The target is the DUF5611 domain-containing protein from Cuniculiplasma, and the binder is a nanobody of 117 residues. Each chain is numbered sequentially from its first residue, not by an antibody scheme.

Target sequence: MREYPVKKGYKTDVSTVMEKVGKFAKDAKANGEIITFTLPGLKKVDVECGKKNLFISTETDETYKEPMNSIKIFNNLLLELTGFDSKERKKRFSKL
Starting nanobody, the first reference: QVQLQESGGGLVQAGGSLRLSCAASGSVFGINVMGWYRQAPGKQRELVAVIHKTRINYADSVKGRFTISRDNAKNTVYLQMDSLRPEDTAVYYCNALNFTEYFEAYWGQGTQVTVSS

Backbone model:
Amino acid sequence: MREYPVKKGYKTDVSTVMEKVGKFAKDAKANGEIITFTLPGLKKVDVECGKKNLFISTETDETYKEPMNSIKIFNNLLLELTGFDSKERKKRFSKL
Amino acid sequence: QVQLQESGGGLVQAGGSLRLSCAASGSVFGINVMGWYRQAPGKQRELVAVIHKTRINYADSVKGRFTISRDNAKNTVYLQMDSLRPEDTAVYYCNALNFTEYFEAYWGQGTQVTVSS
Repeated sequence: MREYPVKKGYKTDVSTVMEKVGKFAKDAKANGEIITFTLPGLKKVDVECGKKNLFISTETDETYKEPMNSIKIFNNLLLELTGFDSKERKKRFSKL
Repeated sequence: QVQLQESGGGLVQAGGSLRLSCAASGSVFGINVMGWYRQAPGKQRELVAVIHKTRINYADSVKGRFTISRDNAKNTVYLQMDSLRPEDTAVYYCNALNFTEYFEAYWGQGTQVTVSS
């Protein structure tokens, strides 16, 4: 799993994150602190709700015909969950 | 940063062929999807062909006429365009996706393909 920093003021509890994920995926299921769902072109997404951050893993669906759409949807989800756009997230990863 | 450089566009008669190339340079680690889009005047940019690992997908309008291939060692994608038609006239854009770390898309500046009747 990869750690995603979350903007100050964003909640990372399972209930809040599950509600936000529900805007993107109808198949979301929580098991403890982990929320599992699918997105177009991602056959598995796991979001683990940490104390201050989120931990996310993905599995791609190579048969999905529109991978640009997968990128768009996933980045919109991450913006909703973390408050950071892809540009801001890239800055944070490059410091590691 | 990733830079994409297209080449091989030009003017060709209907029924003819062109081969487009796109070389990726810069921070190419993590690029696992490459493909081609096109945009005709006054129209939206549309998918032409994409390669994700061993999987290849084509737009219905180009199936059987266009062939995408990739040289992973050179980080280069190719589009062989055969049996060209005037409706294939467009600016062709190379596209690369980091579908592993940054979930980012990169675009070339485009190469003009013009098919005369």

Every structure and every outcome below is computed, not measured: each verdict on binding is a prediction that rests on how a modelled interface was scored.

## Design 1: Thr54Val + Leu97Thr + Phe103Ile

This design combined one edit in CDR2 (Thr54Val) with two in CDR3. Together they are predicted to be severely damaging, so the reference stayed as it was. In the reference, binder Leu97 lay against target Pro67, Met68 and Ile71, while Phe103 sat among Thr58, Ile71 and Phe74, with a backbone hydrogen bond to Asn75. Thr54 had no steady contact. The edited model gave no dependable placement, so no new contacts can be read. One likely factor is the poorer nonpolar fit of Thr97 and Ile103, but the three edits were not separated.

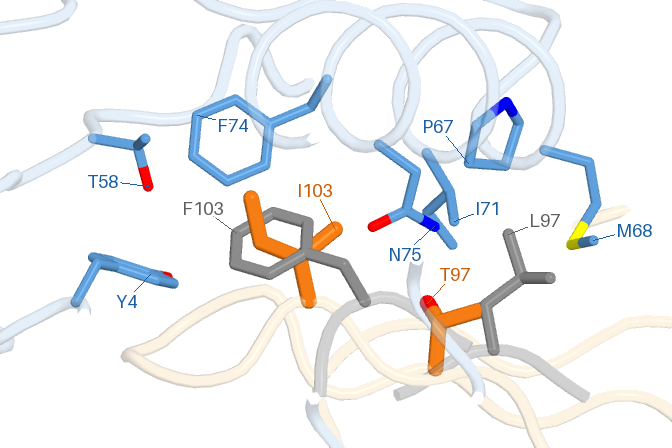
Close-up of Leu97Thr and Phe103Ile with target residues Tyr4, Thr58, Pro67, Met68, Ile71, Phe74 and Asn75; the old side chains are gray, the new ones orange and the target's residues blue. Only one of the repeated predictions is pictured each time, with dashes for its possible hydrogen bonds; the text follows the consensus of the predictions, so the two can differ.

## Design 2: Glu101Tyr

A single CDR3 edit replaced an acidic side chain with an aromatic one. Predicted binding is essentially unchanged, and the reference was kept. Binder Glu101 had formed a salt bridge with target Arg2, packed against it, and made a backbone hydrogen bond to it. Tyr101 kept only the backbone hydrogen bond. The inference is that the charge pair with Arg2, though chemically sensible, was not essential to the prediction.

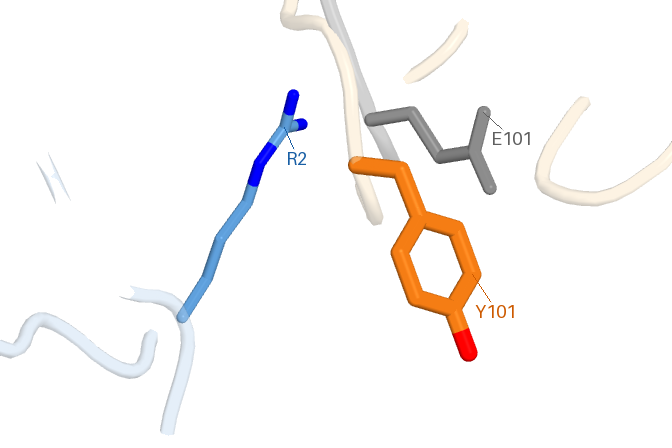
Close-up of Glu101Tyr beside target Arg2.

## Design 3: Asn57Leu + Leu97Asp + Glu101Gln

Here one CDR2 edit joined two in CDR3. Predicted binding is far weaker, and none of the edits was carried forward. In the reference, Asn57 rested on target Lys65, Leu97 on Pro67, Met68 and Ile71, and Glu101 was paired with Arg2. No reliable pose emerged for the edited design, so its contacts are unknown. Asp97 would bring a negative charge to a largely nonpolar patch, which probably hurt, although the other two edits may have contributed.

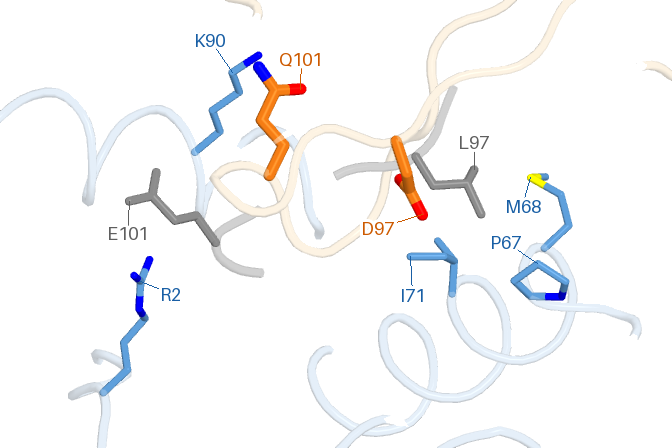
Close-up of Leu97Asp and Glu101Gln, laid onto the earlier design's pose, with target residues Arg2, Pro67, Met68, Ile71 and Lys90.

## Design 4: Asn57Arg + Asn95Phe + Glu101Ile

Predicted binding is weaker with these three edits, and the reference stood. In CDR2, Arg57 reached target Thr63 as well as Lys65, which Asn57 had already touched. In CDR3, Phe95 still lay against Met68, as Asn95 had. Ile101 made only slight contact with Arg2 and Tyr4, losing the salt bridge and the backbone hydrogen bond of Glu101. Placing positive Arg57 beside positive Lys65 may have been unfavorable, but the design does not show which edit cost the most.

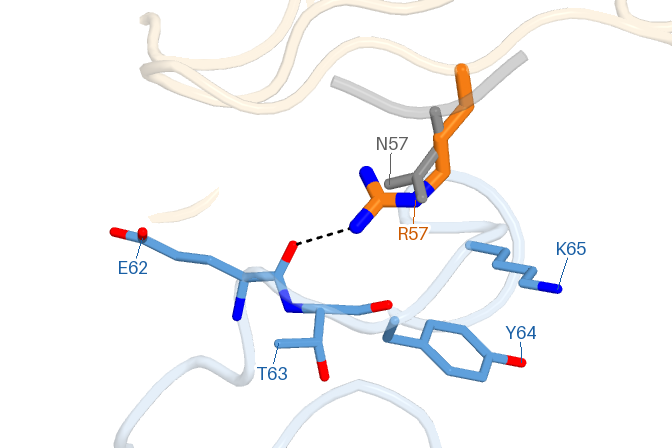
Close-up of Asn57Arg with target residues Glu62, Thr63, Tyr64 and Lys65.

## Design 5: Leu97Arg + Tyr102Met + Phe103His

All three edits fell in CDR3, and as a set they are predicted to be severely damaging. The reference did not change. Before the edits, Leu97 and Phe103 covered the target's nonpolar surface around Met68, Ile71 and Phe74, while Tyr102 rested on Lys90 and Phe93. Afterward the model could not place the interface with confidence. Arg97 and His103 are both more polar than the residues they replaced, a plausible reason for the loss, but the effect cannot be assigned to either.

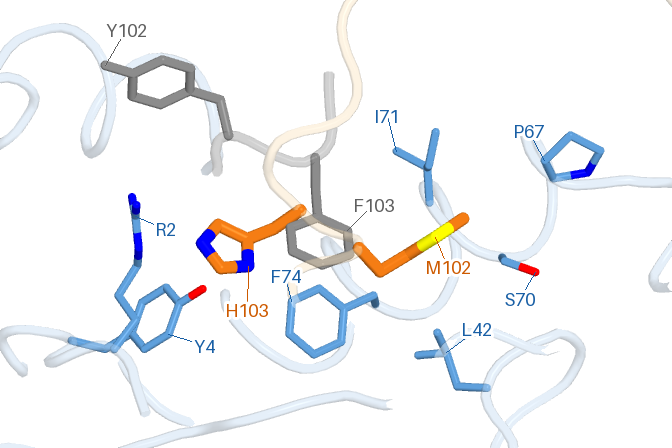
Close-up of Tyr102Met and Phe103His with target residues Arg2, Tyr4, Leu42, Pro67, Ser70, Ile71 and Phe74.

## Design 6: Val50Thr + Asn57Trp + Glu101Tyr

Two CDR2 edits were joined to the CDR3 edit of design 2. The combination is predicted to be damaging, so it was not kept. Thr50 lost the contact that Val50 had made with target Pro67. Trp57 still lay on Lys65, and Tyr101 still packed against Arg2. Since Glu101Tyr alone had left the prediction about level, the loss more likely came from Val50Thr, Asn57Trp or the combination. A more polar residue facing Pro67 is one possible cause.

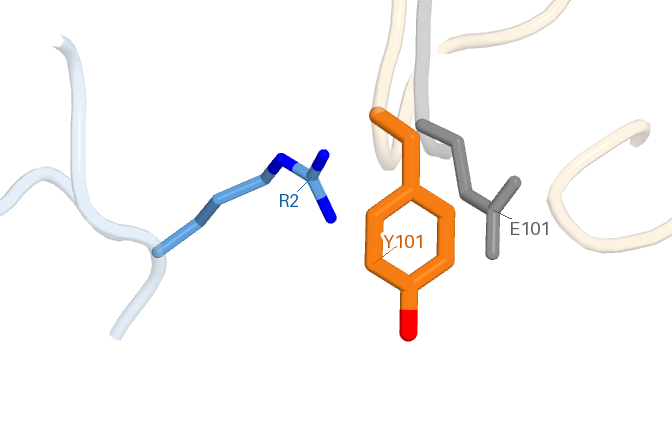
Close-up of Glu101Tyr, as modelled in this combination, beside target Arg2.

## Design 7: Asn95Thr + Leu97Arg + Phe103Tyr

These three CDR3 edits left predicted binding greatly reduced, and the reference remained in place. Asn95 had touched target Met68, Leu97 had covered Pro67, Met68 and Ile71, and Phe103 had filled the space near Thr58, Ile71 and Phe74. None of these contacts can be traced in the edited design, which lacked a trustworthy pose. Putting the charge of Arg97 on a nonpolar patch is again a reasonable suspect. Phe103Tyr, which adds a hydroxyl group, cannot be judged separately.

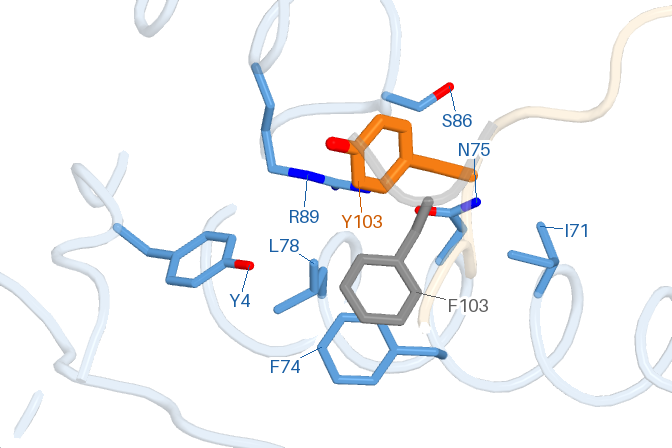
Close-up of Phe103Tyr, laid onto the earlier design's pose, with target residues Tyr4, Ile71, Phe74, Asn75, Leu78, Ser86 and Arg89.

## Design 8: Tyr102Glu

This lone CDR3 edit is predicted to be tolerated, with binding about the same; the reference was retained. Tyr102 had rested on target Lys90 and Phe93. Glu102 gave up both and only grazed Arg2, while neighboring Glu101 no longer packed against Arg2. So many lost contacts might suggest a penalty, and those listed do not explain why none was predicted.

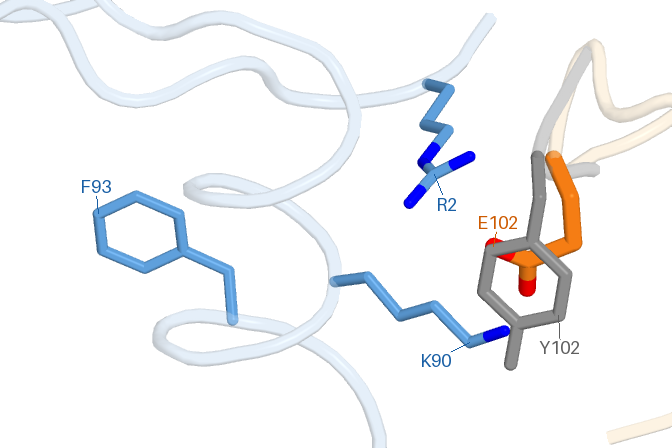
Close-up of Tyr102Glu with target residues Arg2, Lys90 and Phe93.

## Design 9: Tyr102Phe

The same position was edited again, this time keeping the aromatic ring but removing its hydroxyl group. Predicted binding is unchanged within the resolution of the comparison, and the edit was not adopted. Phe102 held on to target Phe93 but lost the contact with Lys90. The natural inference is that neither the hydroxyl nor the Lys90 contact mattered much here.

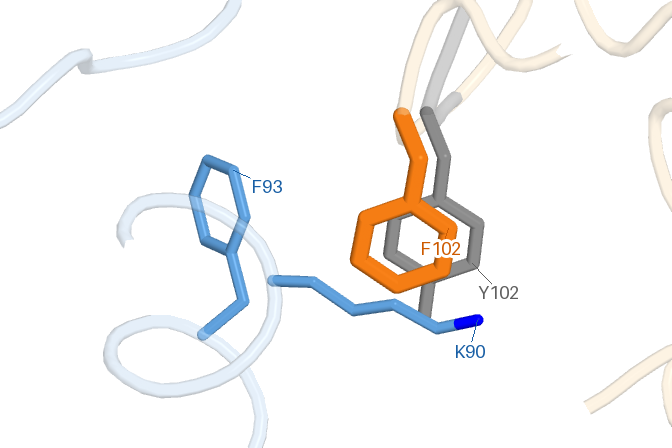
Close-up of Tyr102Phe with target residues Lys90 and Phe93.

## Design 10: Asn95Thr

On its own, this edit near the start of CDR3 is predicted to be tolerated, leaving the reference in place. Both Asn95 and Thr95 packed against target Met68. They are small, uncharged polar residues, which may be why the exchange made little difference. The result also makes Asn95Thr an unlikely sole cause of the large loss in design 7.

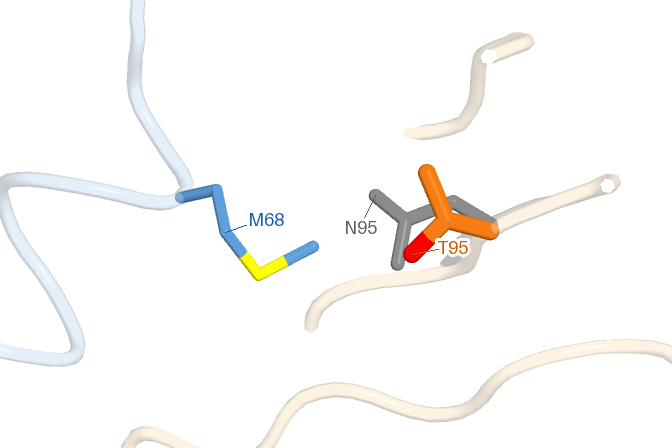
Close-up of Asn95Thr beside target Met68.

## Design 11: Leu97Ala

Trimming this CDR3 side chain left predicted binding about the same, and the reference was not replaced. Leu97 had packed against target Pro67, Met68 and Ile71; Ala97 kept only slight contact with Met68 and Ile71. The full bulk of leucine therefore seems not to be essential. Alanine is still nonpolar, which may be why it was accepted on this patch.

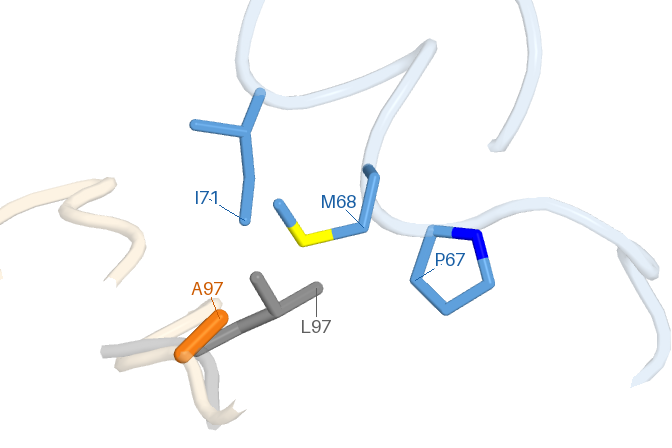
Close-up of Leu97Ala with target residues Pro67, Met68 and Ile71.

## Design 12: Arg55Asn

This CDR2 edit is predicted to be advantageous, and it was carried forward: the reference now had Asn55. Both the old and new side chains packed against target Glu62 and Thr63. Arginine's positive charge would ordinarily suit negative Glu62, so charge gives no reason for the gain, and the listed contacts do not explain it.

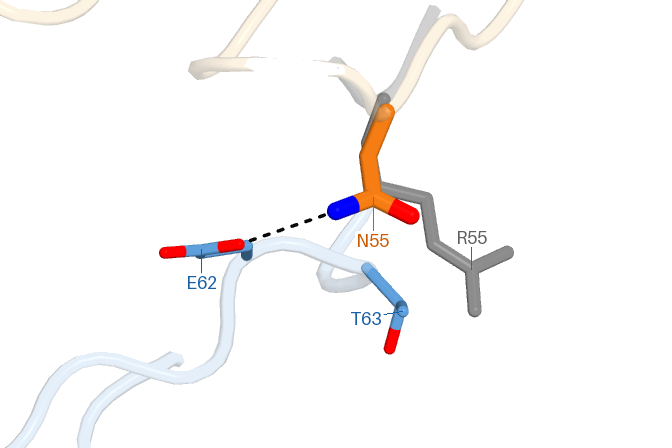
Close-up of Arg55Asn with target residues Glu62 and Thr63.

## Design 13: Lys53Ser + Asn98Arg + Tyr102Gln

Built on the Asn55 reference, this set of edits is predicted to be tolerated overall, with no clear change, and was not kept. In CDR2, Ser53 exchanged the salt bridge of Lys53 with target Glu62 for a hydrogen bond. In CDR3, Arg98 lost a slight contact with Ile71, and Gln102 left Phe93 to graze Arg2. Phe99 gained contact with Leu42. The new hydrogen bond may have offset part of the lost charge pairing.

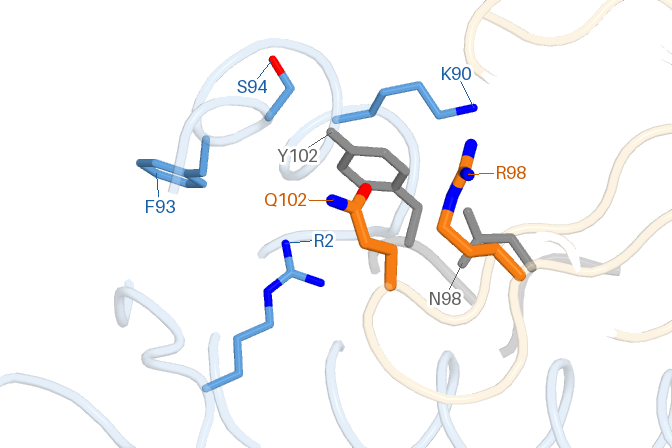
Close-up of Asn98Arg and Tyr102Gln with target residues Arg2, Lys90, Phe93 and Ser94.

## Design 14: Val33Trp + Lys53Asn + Tyr102Phe

With one edit in each CDR, predicted binding is weaker, and the Asn55 reference remained. Trp33 touched target Thr60 in addition to Pro67, the residue Val33 had packed against. Asn53 replaced a salt bridge to Glu62 with a hydrogen bond, and Phe102 stayed on Phe93. Tyr102Phe had been neutral alone in the earlier reference, so the bulk of Trp33 is a possible culprit, though Lys53Asn is not ruled out.

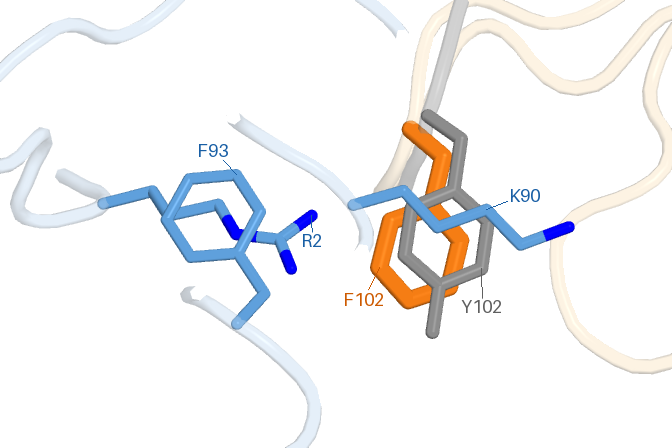
Close-up of Tyr102Phe with target residues Arg2, Lys90 and Phe93.

## Design 15: Asn55Val + Asn57Asp + Glu101Pro

Predicted binding is about the same with these two CDR2 edits and one in CDR3, so the reference was left alone. Val55 kept its contact with target Glu62 but lost Thr63, and Asp57 still packed against Lys65. Pro101 stayed on Arg2, added Phe93, and made a backbone hydrogen bond to Tyr4. Phe99 also gained Leu42. Nonpolar proline plausibly suits Phe93, but any benefit could have been masked by the other edits.

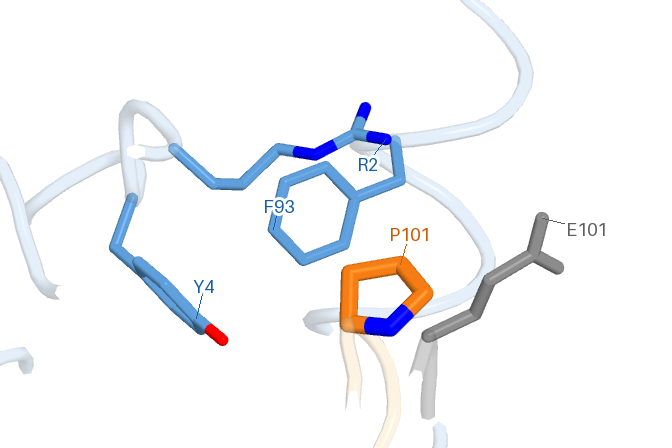
Close-up of Glu101Pro with target residues Arg2, Tyr4 and Phe93.

## Design 16: His52Asn + Glu101Pro + Phe103Trp

Predicted binding is stronger for this combination, and all three edits joined Asn55 in the new reference. In CDR2, the side chain of Asn52 formed a hydrogen bond to the backbone of target Glu62, and unedited Thr54 gained a hydrogen bond to Glu62. Lys53 lost its salt bridge there. In CDR3, Pro101 again met Arg2, Phe93 and the Tyr4 hydrogen bond. Trp103 kept the contacts of Phe103 and added Leu42 and a hydrogen bond to Tyr4, while Phe99 lost Pro67. Tryptophan's larger aromatic surface may have helped, but the gain belongs to the set.

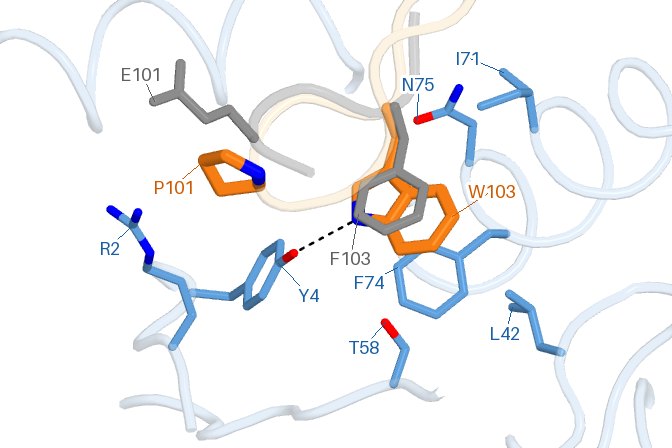
Close-up of Glu101Pro and Phe103Trp with target residues Arg2, Tyr4, Leu42, Thr58, Ile71, Phe74 and Asn75.

## Design 17: Asn55Pro + Phe99Ile + Tyr106Arg

These edits, tried on the new reference, are together predicted to be severely damaging, and none was kept. Pro55 lost steady contact with target Glu62, and Asn52 and Thr54 also let go of it. Ile99 only skimmed Thr60, Pro67 and Ile71, where Phe99 had packed firmly on Thr60 and Ile71. Arg106 placed a positive charge near Lys90. A new hydrogen bond from Asn57 to the backbone of Lys65 did not compensate. Several losses coincided, so no single edit can be blamed.

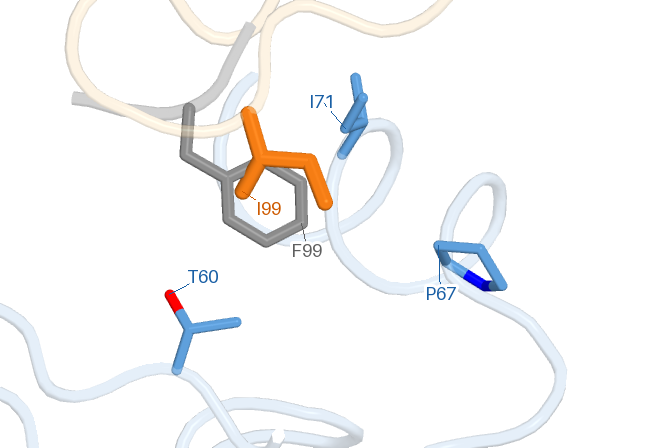
Close-up of Phe99Ile with target residues Thr60, Pro67 and Ile71.

## Design 18: Asn55Arg

This edit restored the starting residue at position 55 within the newer reference. Predicted binding is about the same, and Asn55 was kept. Arg55 packed against target Glu62 and Thr63, while Asn55 had touched only Glu62. Thr54 also gained a backbone hydrogen bond to Glu62. The earlier preference for asparagine therefore seems to depend on the surrounding residues, for reasons the contacts do not reveal.

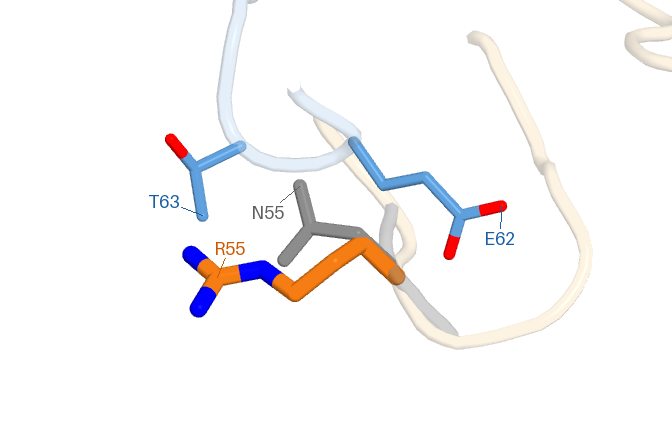
Close-up of Asn55Arg with target residues Glu62 and Thr63.

## Design 19: Asn57His

The final edit, in CDR2, is predicted to be tolerated, with no clear gain or loss, and the reference held. Both Asn57 and His57 packed against target Lys65. Binder Lys63 no longer sat close to Lys65, relieving a contact between like charges, yet the prediction did not shift. That repulsion was probably a minor factor.

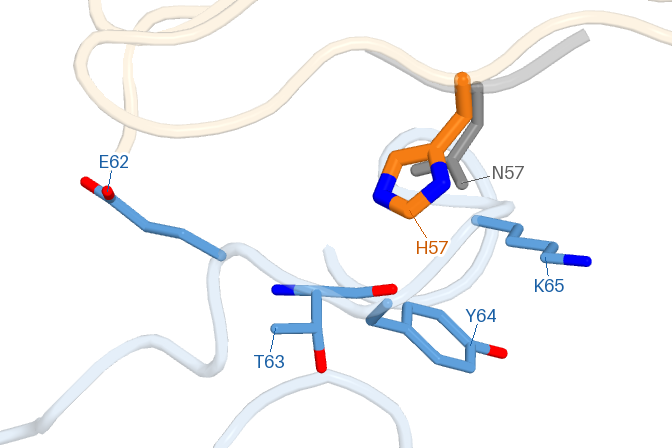
Close-up of Asn57His with target residues Glu62, Thr63, Tyr64 and Lys65.

## The best design

The best prediction overall belongs to design 16, which carries His52Asn + Arg55Asn + Glu101Pro + Phe103Trp. Its predicted binding is far stronger than that of the starting nanobody.

Final nanobody sequence: QVQLQESGGGLVQAGGSLRLSCAASGSVFGINVMGWYRQAPGKQRELVAVINKTNINYADSVKGRFTISRDNAKNTVYLQMDSLRPEDTAVYYCNALNFTPYWEAYWGQGTQVTVSS

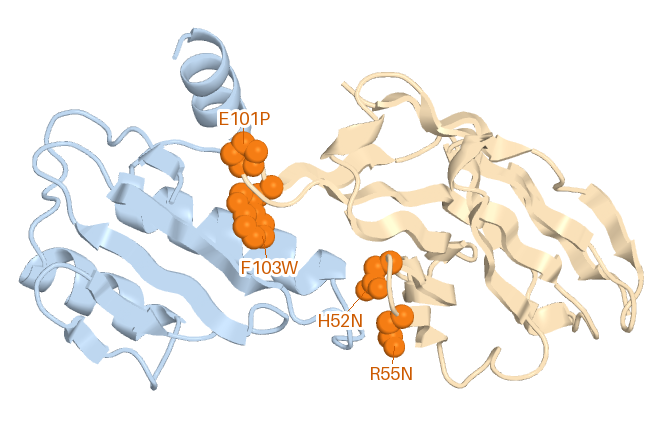
The whole final complex, with the target pale blue, the binder pale orange, and the side chains that differ from the start shown as orange spheres.

## What this target wants from a binder

The predictions favor a nonpolar, largely aromatic CDR3 core against target Pro67, Met68, Ile71 and Phe74. Position 103 is best filled by a large aromatic: Trp appeared in the best design and Phe served well before it. Ile, His and Tyr appeared only in strongly damaging sets, always alongside a change at 97. Position 97 should stay nonpolar. Leu and Ala were both accepted, while Thr, Asp and Arg occurred only in those failed sets. Phe99 is also worth keeping, though its replacement by Ile was never tested alone.

The edge of CDR3 is more forgiving. Position 101 accepted Glu, Tyr and, in combinations, Pro, which can meet Arg2, Tyr4 and Phe93. Position 102 tolerated Phe and Glu singly. At 95, Asn and Thr were equivalent against Met68.

In CDR2, small polar side chains suit target Glu62: Asn52 and Thr54 both form hydrogen bonds to it in the best design. Position 55 accepts Asn or Arg, with a preference that depends on context; Pro appeared only in a damaging set. Beside Lys65, Asn57 and His57 were comparable, and Asp was tolerated in a set. Arg, Trp and Leu at 57 came only with losses, never in isolation.

Val33 and Val50 are sensible to keep against Pro67, since their replacements appeared only in weaker combinations. Glu104, which pairs with Lys90, was never varied, so its importance remains an expectation from opposite charges. Above all, the predictions favor avoiding charge on the nonpolar patch and changing several core residues at once.